Client: Which surface does my antibody Fv cover on its target, the pentacotripeptide-repeat region of a PRORP domain-containing protein from malvids?

The target is: MNVLLQAAPAYSNGVKPDVVTYTILMKALIRVDKFHKVPAVYEEMILSGCTPDRKARAMLRSALRYIKQAVKS

The starting Fv is: VH: QVQLQQPGAELVKPGASVKLSCKASGYTLTSLLIHWVKQRPGHGLEWIGEIFPSFGSTNYNEKIQKKATLTADKSSSTAFMQLSSLTSEDSAVYYCARLTTITANHVWGAGTTVTVSS VL: DILLTQSPAILSVSPGERVSFSCRASQSVGSDLHWYQQRTNGSPRLLIKYASQSVSGIPSRFSGSGSGTDFTLSINSVESEDIANYYCQQDSSLPFTFGSGTKLEIK

A model of the two together, with the target as the first chain:
């Protein structure tokens, strides 16, 4: 959790997150090898009323690939 | 405002298969990351896997014999879990859920009680 | 897989007493540890997320602490409605795992 709080100050201050907040969170999770959490952040972005942009979709696709590869090992 | 609706009970015979449904309402299923959790009487909770319908991706608990197949039908807003080759060890309550996220409302279905009886 | 060990299996306390639930992880989960309540015939209900964060709609008597491998859920003044099973759950790594649970009984 503290990587999420450090990466997205608006989130930790209780301000409603926007697309930028969620993409920062997704990037932070990828940076620390928490790929399995990226789908949950993406889902939350949509449920909060934000529309994922091209970068967010690419990050999700990359995370799903890494998760699938890690499971095979 | 997402709600997950599950049938209450399924009675099935050993060796058979069953397909459990989880209907999402109040939101589009394709936007949901749906988890499935098994609870045997007296045995606590066990994560089975997850499905993200918009990307067609699934992940399963590999420590458990792959018993489940997760699918989704976008037109009916329903996620499915098929359990195959049923034994008494599969008698349990099966939940579909959105699990803990950063800020989001968690949502659990009421669960489907599967009874495997000869 | 990360094993979550909850102890004791049963806690029996009087109304108004403070009670604490223990959850220990077989390896560090950071703060990725969540607490659930499950009443008889009910679905799990999230009480505390990310070790210590409050959840909207949950009474303030519930609190959580810990990080890494050692976590505690506390009820500062137990009420009769708190009779339930309590589970910890980690989402630090796949597969997600749950603790074996602690049953709270009220004398």
């Amino acid at each position: 959790m503290n990587v999420l709080l450090q990466a997205a100050p608006a989130y930790s201050n209780g301000v409603k997150p926007d697309v930028v907040t969620y993409t920062i969170l997704m990037k932070a999770l990828i940076r620390v090898d928490k790929f399995h959490k990226v789908p949950a952040v993406y889902e939350e972005m949509i449920l909060s009323g934000c529309t994922p942009d091209r970068k967010a979709r690419a990050m999700l696709r990359s995370a799903l690939r890494y998760i699938k590869q890690a499971v095979k090992s | 405002q997402v709600q997950l609706q599950q049938p209450g009970a399924e009675l099935v015979k050993p060796g058979a298969s069953v397909k459990l449904s989880c209907k999402a309402s109040g939101y589009t299923l394709t936007s949901l990351l749906i988890h499935w959790v098994k609870q045997r009487p007296g045995h606590g909770l066990e994560w089975i896997g997850e499905i993200f319908p918009s990307f067609g991706s699934t992940n399963y608990n590999e420590k458990i014999q792959k018993k489940a197949t997760l699918t989704a039908d976008k037109s009916s807003s329903t996620a499915f879990m098929q359990l195959s080759s049923l034994t008494s060890e599969d008698s349990a309550v099966y939940y579909c859920a959105r699990l803990t996220t950063i800020t989001a409302n968690h949502v659990w279905g009421a669960g489907t009680t599967v009874t495997v009886s000869s | 897989d990360i094993l979550l060990t909850q102890s004791p299996a049963i806690l029996s306390v009087s109304p108004g007493e403070r009670v604490s639930f223990s959850c220990r992880a077989s390896q560090s989960v950071g703060s990725d540890l969540h607490w659930y309540q499950q009443r008889t015939n009910g679905s799990p209900r999230l009480l505390i997320k990310y070790a210590s964060q409050s959840v909207s709609g949950i009474p303030s008597r519930f609190s959580g602490s810990g990080s890494g491998t050692d976590f505690t859920l506390s009820i500062n003044s137990v009420e009769s409605e708190d009779i339930a099973n309590y589970y910890c759950q980690q989402d630090s790594s796949l597969p997600f795992t749950f603790g074996s649970g602690t049953k709270l009984e009220i004398k």

Consultant: A mostly helical face, with basic Lys34 and Lys37, acidic Glu43 and Glu44, and nonpolar Pro39, Leu47, Leu60 and Leu64. All structures and outcomes here are computed, not measured. Binder residues are marked HC (heavy chain) or LC (light chain), the rest are the target's, and numbering is sequential along each chain.

Client: What about HC p.Arg98Lys in CDR-H3 with LC p.Tyr50Ser in CDR-L2?

Consultant: Predicted affinity is essentially unchanged, so the starting design remains the current lead. HC Lys98 keeps arginine's salt bridge to Glu43 and its packing against Leu47, suggesting either positive side chain serves. LC Ser50 gives up most of tyrosine's contact with Met1.

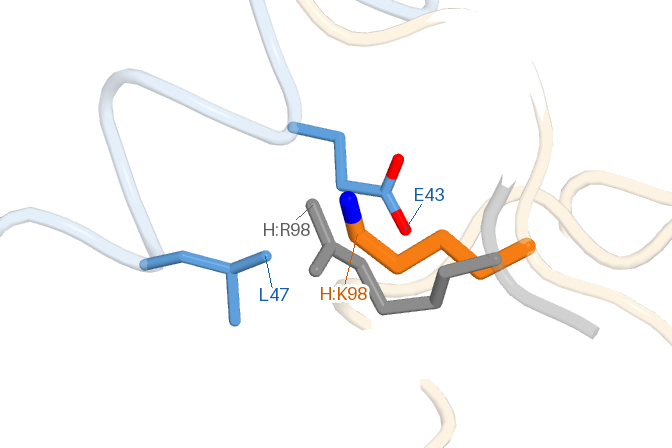
HC p.Arg98Lys beside Glu43 and Leu47, with the old side chain gray, the new one orange and target residues blue. Only one of the repeated predictions is pictured each time, with dashes for its possible hydrogen bonds; only those that persist from model to model count as bonds in the text.

Client: And LC p.Ser93Thr, in CDR-L3?

Consultant: It is expected to bind about as well, and is not kept. Both side chains only graze His36, so the extra methyl group seems to have little to do.

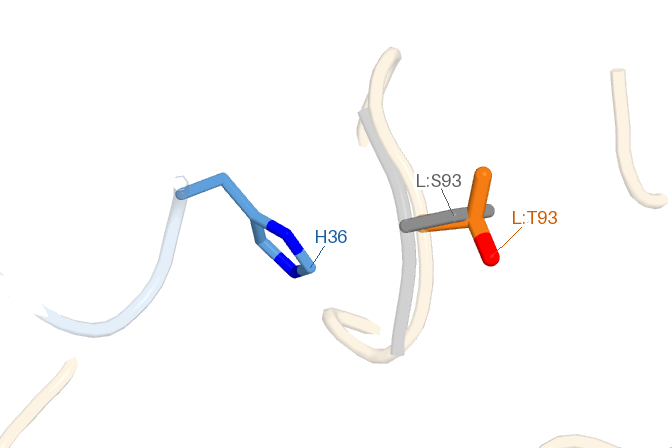
LC p.Ser93Thr near His36.

Client: How does HC p.Thr100Asn in CDR-H3 fare with LC p.Asp32Glu in CDR-L1?

Consultant: Predicted affinity increases, making this the current lead. HC Thr100 has no lasting contact, whereas asparagine's amide hydrogen-bonds to Glu43 and the backbone of Ala40. LC Asp32 pairs with Lys37 alone, while the longer glutamate reaches Lys34 too. Either edit, or both, could be responsible.

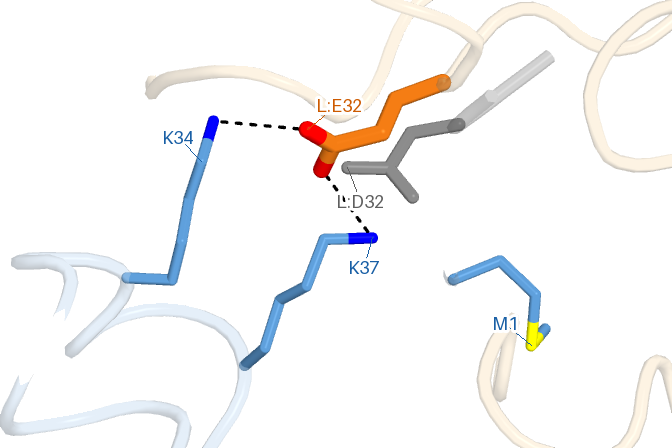
LC p.Asp32Glu with Met1, Lys34 and Lys37.

Client: What do HC p.Phe52Arg in CDR-H2 and LC p.Phe96Trp in CDR-L3 do?

Consultant: That design is expected to be a far weaker binder, with no reliable bound arrangement. In the current lead, HC Phe52 rests against Pro39, Tyr42, Glu43 and Leu60, and LC Phe96 against His36. A charge may suit that largely nonpolar patch poorly, or tryptophan may be too bulky.

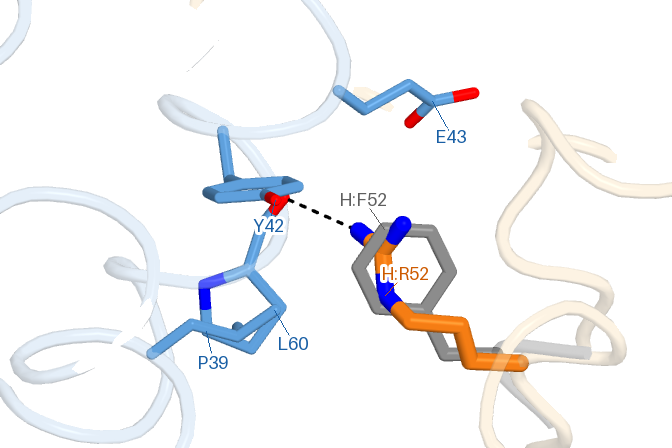
HC p.Phe52Arg with Pro39, Tyr42, Glu43 and Leu60.

Client: Suppose we combine HC p.Tyr27Ile in CDR-H1 and HC p.Thr58Arg in CDR-H2?

Consultant: Predicted affinity holds roughly level, and the current lead stays. Isoleucine takes over tyrosine's contact with Leu47, so a ring may be unnecessary there. HC Thr58 has a backbone hydrogen bond to Lys68, while arginine finds no consistent partner.

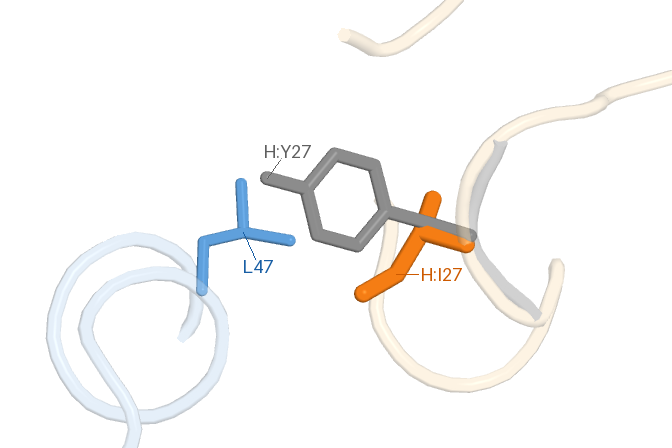
HC p.Tyr27Ile next to Leu47.

Client: And HC p.Leu32His, in CDR-H1?

Consultant: Expect a weaker binder. Histidine retains leucine's contact with Leu47 and adds Glu43, but HC Arg98 loses its salt bridge to Glu44 and HC Asn100 its hydrogen bond to Glu43. The polar ring may disturb that neighbouring network.

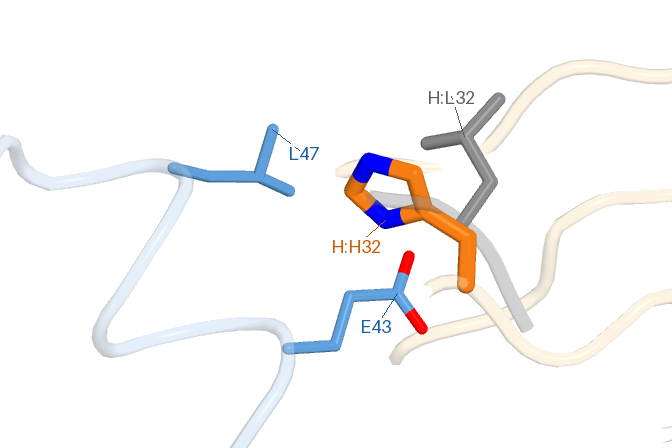
HC p.Leu32His with Glu43 and Leu47.

Client: What about LC p.Asp91Lys with LC p.Phe96Trp, both in CDR-L3?

Consultant: Predicted affinity decreases sharply, and no dependable placement on the target emerges. LC Asp91 forms a salt bridge with Lys37, so lysine would probably be repelled. But the tryptophan, replacing a ring that lies against His36, appears in both designs that lose their placement, so I cannot blame the charge reversal alone.

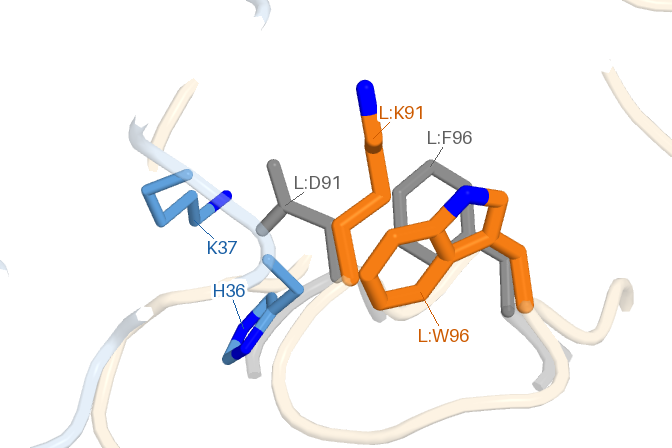
LC p.Asp91Lys and LC p.Phe96Trp with His36 and Lys37.

Client: How about HC p.Thr101Ser, in CDR-H3?

Consultant: This is expected to be a stronger binder, and becomes the current lead. Threonine only brushes Lys37; with serine, the backbone hydrogen-bonds to it, and neighbouring HC Ile102 gains contact with Leu29. Shedding the methyl branch may let the loop settle more closely.

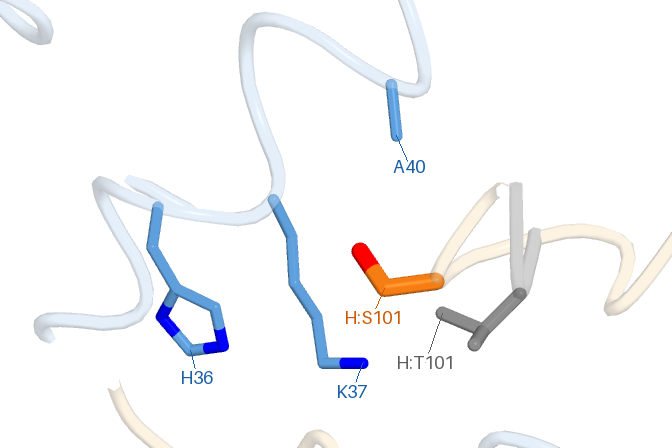
HC p.Thr101Ser with His36, Lys37 and Ala40.

Client: What happens with LC p.Glu32Tyr, in CDR-L1?

Consultant: Predicted affinity decreases. Tyrosine lies against Lys34 and Lys37, but cannot replace glutamate's salt bridges to them. These lysines appear to want an opposite charge more than a broad contact surface.

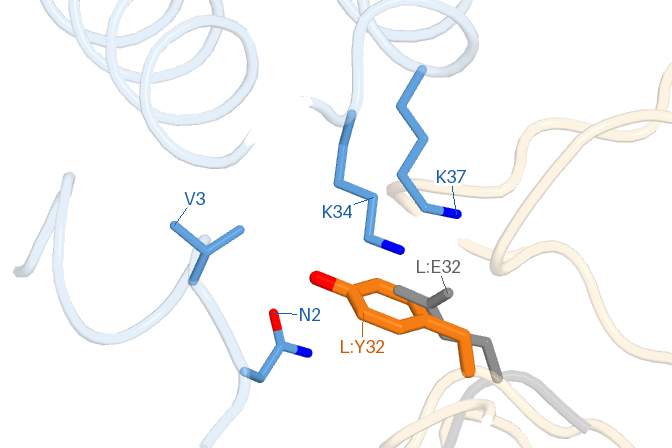
LC p.Glu32Tyr with Asn2, Val3, Lys34 and Lys37.

Client: And HC p.Ser101Gly, in CDR-H3?

Consultant: A weaker binder is expected. The backbone bond to Lys37 disappears, and glycine scarcely meets Ala40 and Glu44. HC Asn100 also loses its bond to Ala40, and HC Ile102 its contact with Leu29. Glycine may leave the loop too flexible, with serine a compromise between that freedom and threonine's bulk.

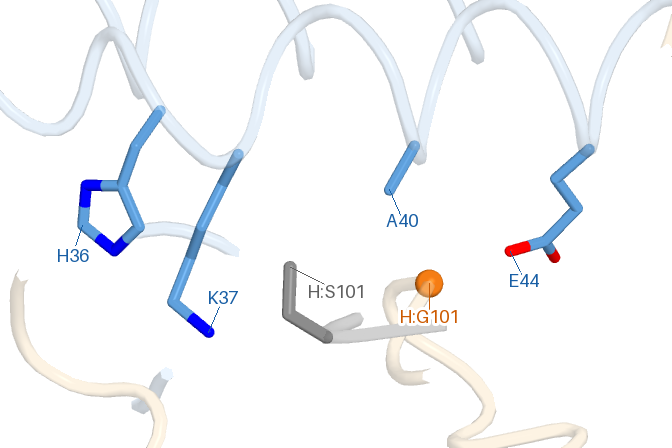
HC p.Ser101Gly with His36, Lys37, Ala40 and Glu44.

Client: What does HC p.Ile102Pro do in that loop?

Consultant: Predicted affinity decreases steeply. Isoleucine nestles among Leu29, Lys37, Ala40 and Val41, whereas proline reaches only Val41. HC Arg98 and HC Asn100 lose contacts too, so proline's constrained backbone probably reshapes the loop as well as leaving space unfilled.

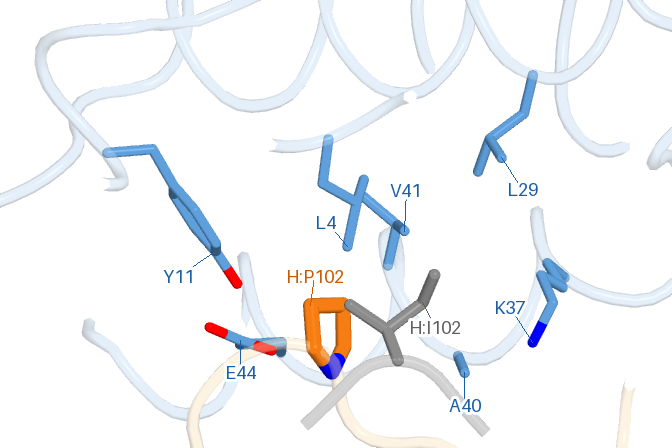
HC p.Ile102Pro with Leu4, Tyr11, Leu29, Lys37, Ala40, Val41 and Glu44.

Client: And HC p.Leu33Asp, in CDR-H1?

Consultant: The design is expected to be a weaker binder. Leucine covers Pro39 and hydrogen-bonds to Glu43 through its backbone. Aspartate does neither, and HC Phe52 slips off Tyr42 and Leu60. An acid is probably unwelcome between a nonpolar ring and another acid.

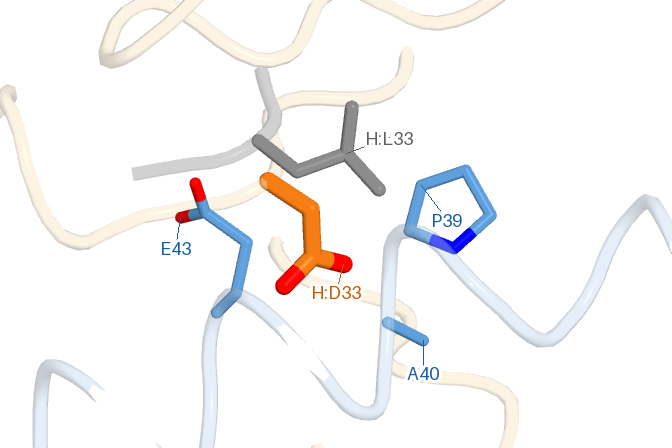
HC p.Leu33Asp with Pro39, Ala40 and Glu43.

Client: What about HC p.Tyr27His with HC p.Leu33Ile, both in CDR-H1?

Consultant: Predicted affinity increases, and both edits enter the current lead. Histidine preserves tyrosine's contact with Leu47. Isoleucine keeps leucine's Pro39 contact and backbone bond, and also presses against Glu43. Its branching may fit better, though neither edit is assessed alone.

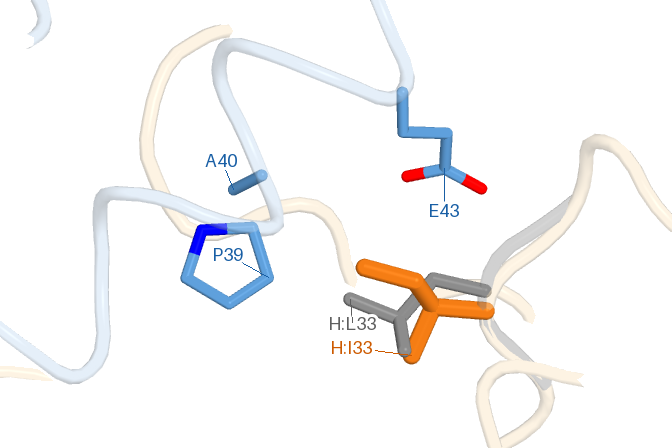
HC p.Leu33Ile with Pro39, Ala40 and Glu43.

Client: How does HC p.Asn59Arg, in CDR-H2, compare?

Consultant: It is expected to be a weaker binder. Asparagine hardly reaches Ile67 and Lys68. Arginine does lie against Ile67, but HC Thr58 loses its backbone bond to Lys68, and HC Asn100 its bond to Glu44. A positive charge near Lys68 may cost more than the new contact provides.

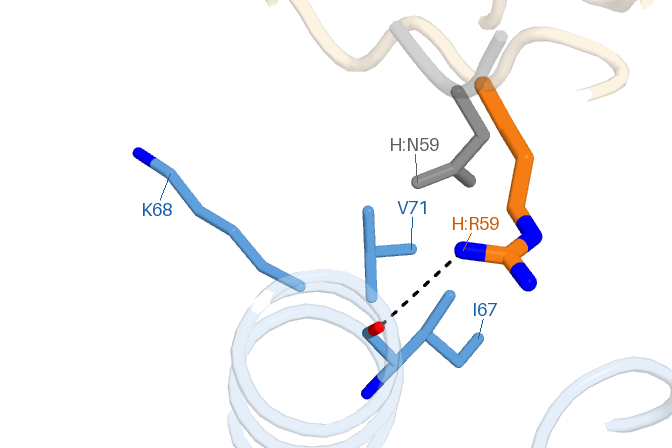
HC p.Asn59Arg with Ile67, Lys68 and Val71.

Client: And HC p.Ile33Ala in CDR-H1 with LC p.Leu94Phe in CDR-L3?

Consultant: Predicted affinity decreases greatly. Alanine keeps the backbone bond but loses isoleucine's packing against Pro39 and Glu43, and HC Asn100 no longer bonds to Glu43. Phenylalanine keeps leucine's His36 contact and adds Ile67. A gap at HC position 33 is a plausible cause, but the larger ring may contribute.

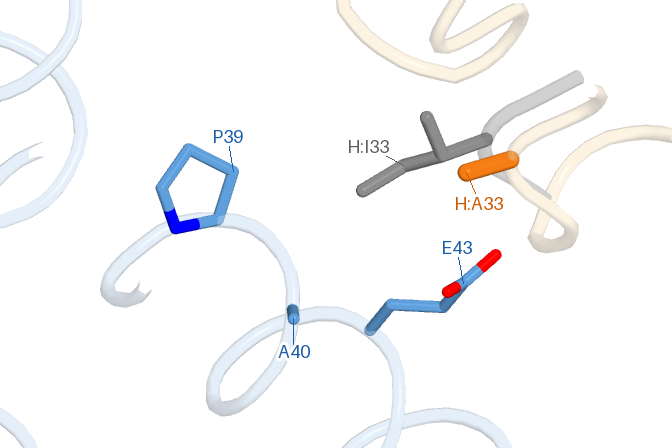
HC p.Ile33Ala with Pro39, Ala40 and Glu43.

Client: Which design is best overall?

Consultant: The one carrying HC p.Tyr27His, p.Leu33Ile, p.Thr100Asn and p.Thr101Ser, with LC p.Asp32Glu. It is expected to be a far stronger binder than the starting Fv, with moderate confidence in the modelled interface.

Its sequence is: VH: QVQLQQPGAELVKPGASVKLSCKASGHTLTSLIIHWVKQRPGHGLEWIGEIFPSFGSTNYNEKIQKKATLTADKSSSTAFMQLSSLTSEDSAVYYCARLNSITANHVWGAGTTVTVSS VL: DILLTQSPAILSVSPGERVSFSCRASQSVGSELHWYQQRTNGSPRLLIKYASQSVSGIPSRFSGSGSGTDFTLSINSVESEDIANYYCQQDSSLPFTFGSGTKLEIK

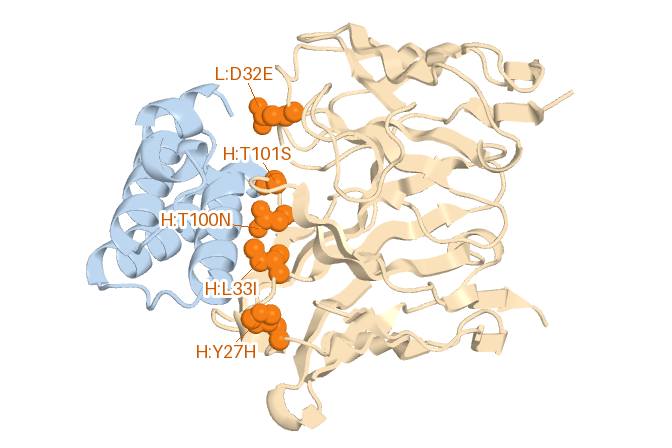
The final complex, with the target pale blue, the binder pale orange and side chains differing from the start as orange spheres.

Client: So what does this target want from a binder?

Consultant: The predictions favor acids at LC Glu32 and LC Asp91 facing the target's lysines, and positive HC Arg98 and polar HC Asn100 facing Glu43 and Glu44. They favor small HC Ser101 beside HC Ile102, which reaches Leu29 and Val41. Elsewhere they favor nonpolar cover: HC Ile33 on Pro39, HC Leu32 on Leu47, and HC Phe52 and HC Phe55 over Tyr42 and Leu60, although the HC Phe55 contact is never tested by an edit.

They argue against glycine at HC 101, proline at HC 102, aspartate at HC 33, histidine at HC 32, arginine at HC 59 and tyrosine at LC 32. Arginine at HC 52, alanine at HC 33, lysine at LC 91, phenylalanine at LC 94 and tryptophan at LC 96 are also suspect, though each appears only alongside another edit.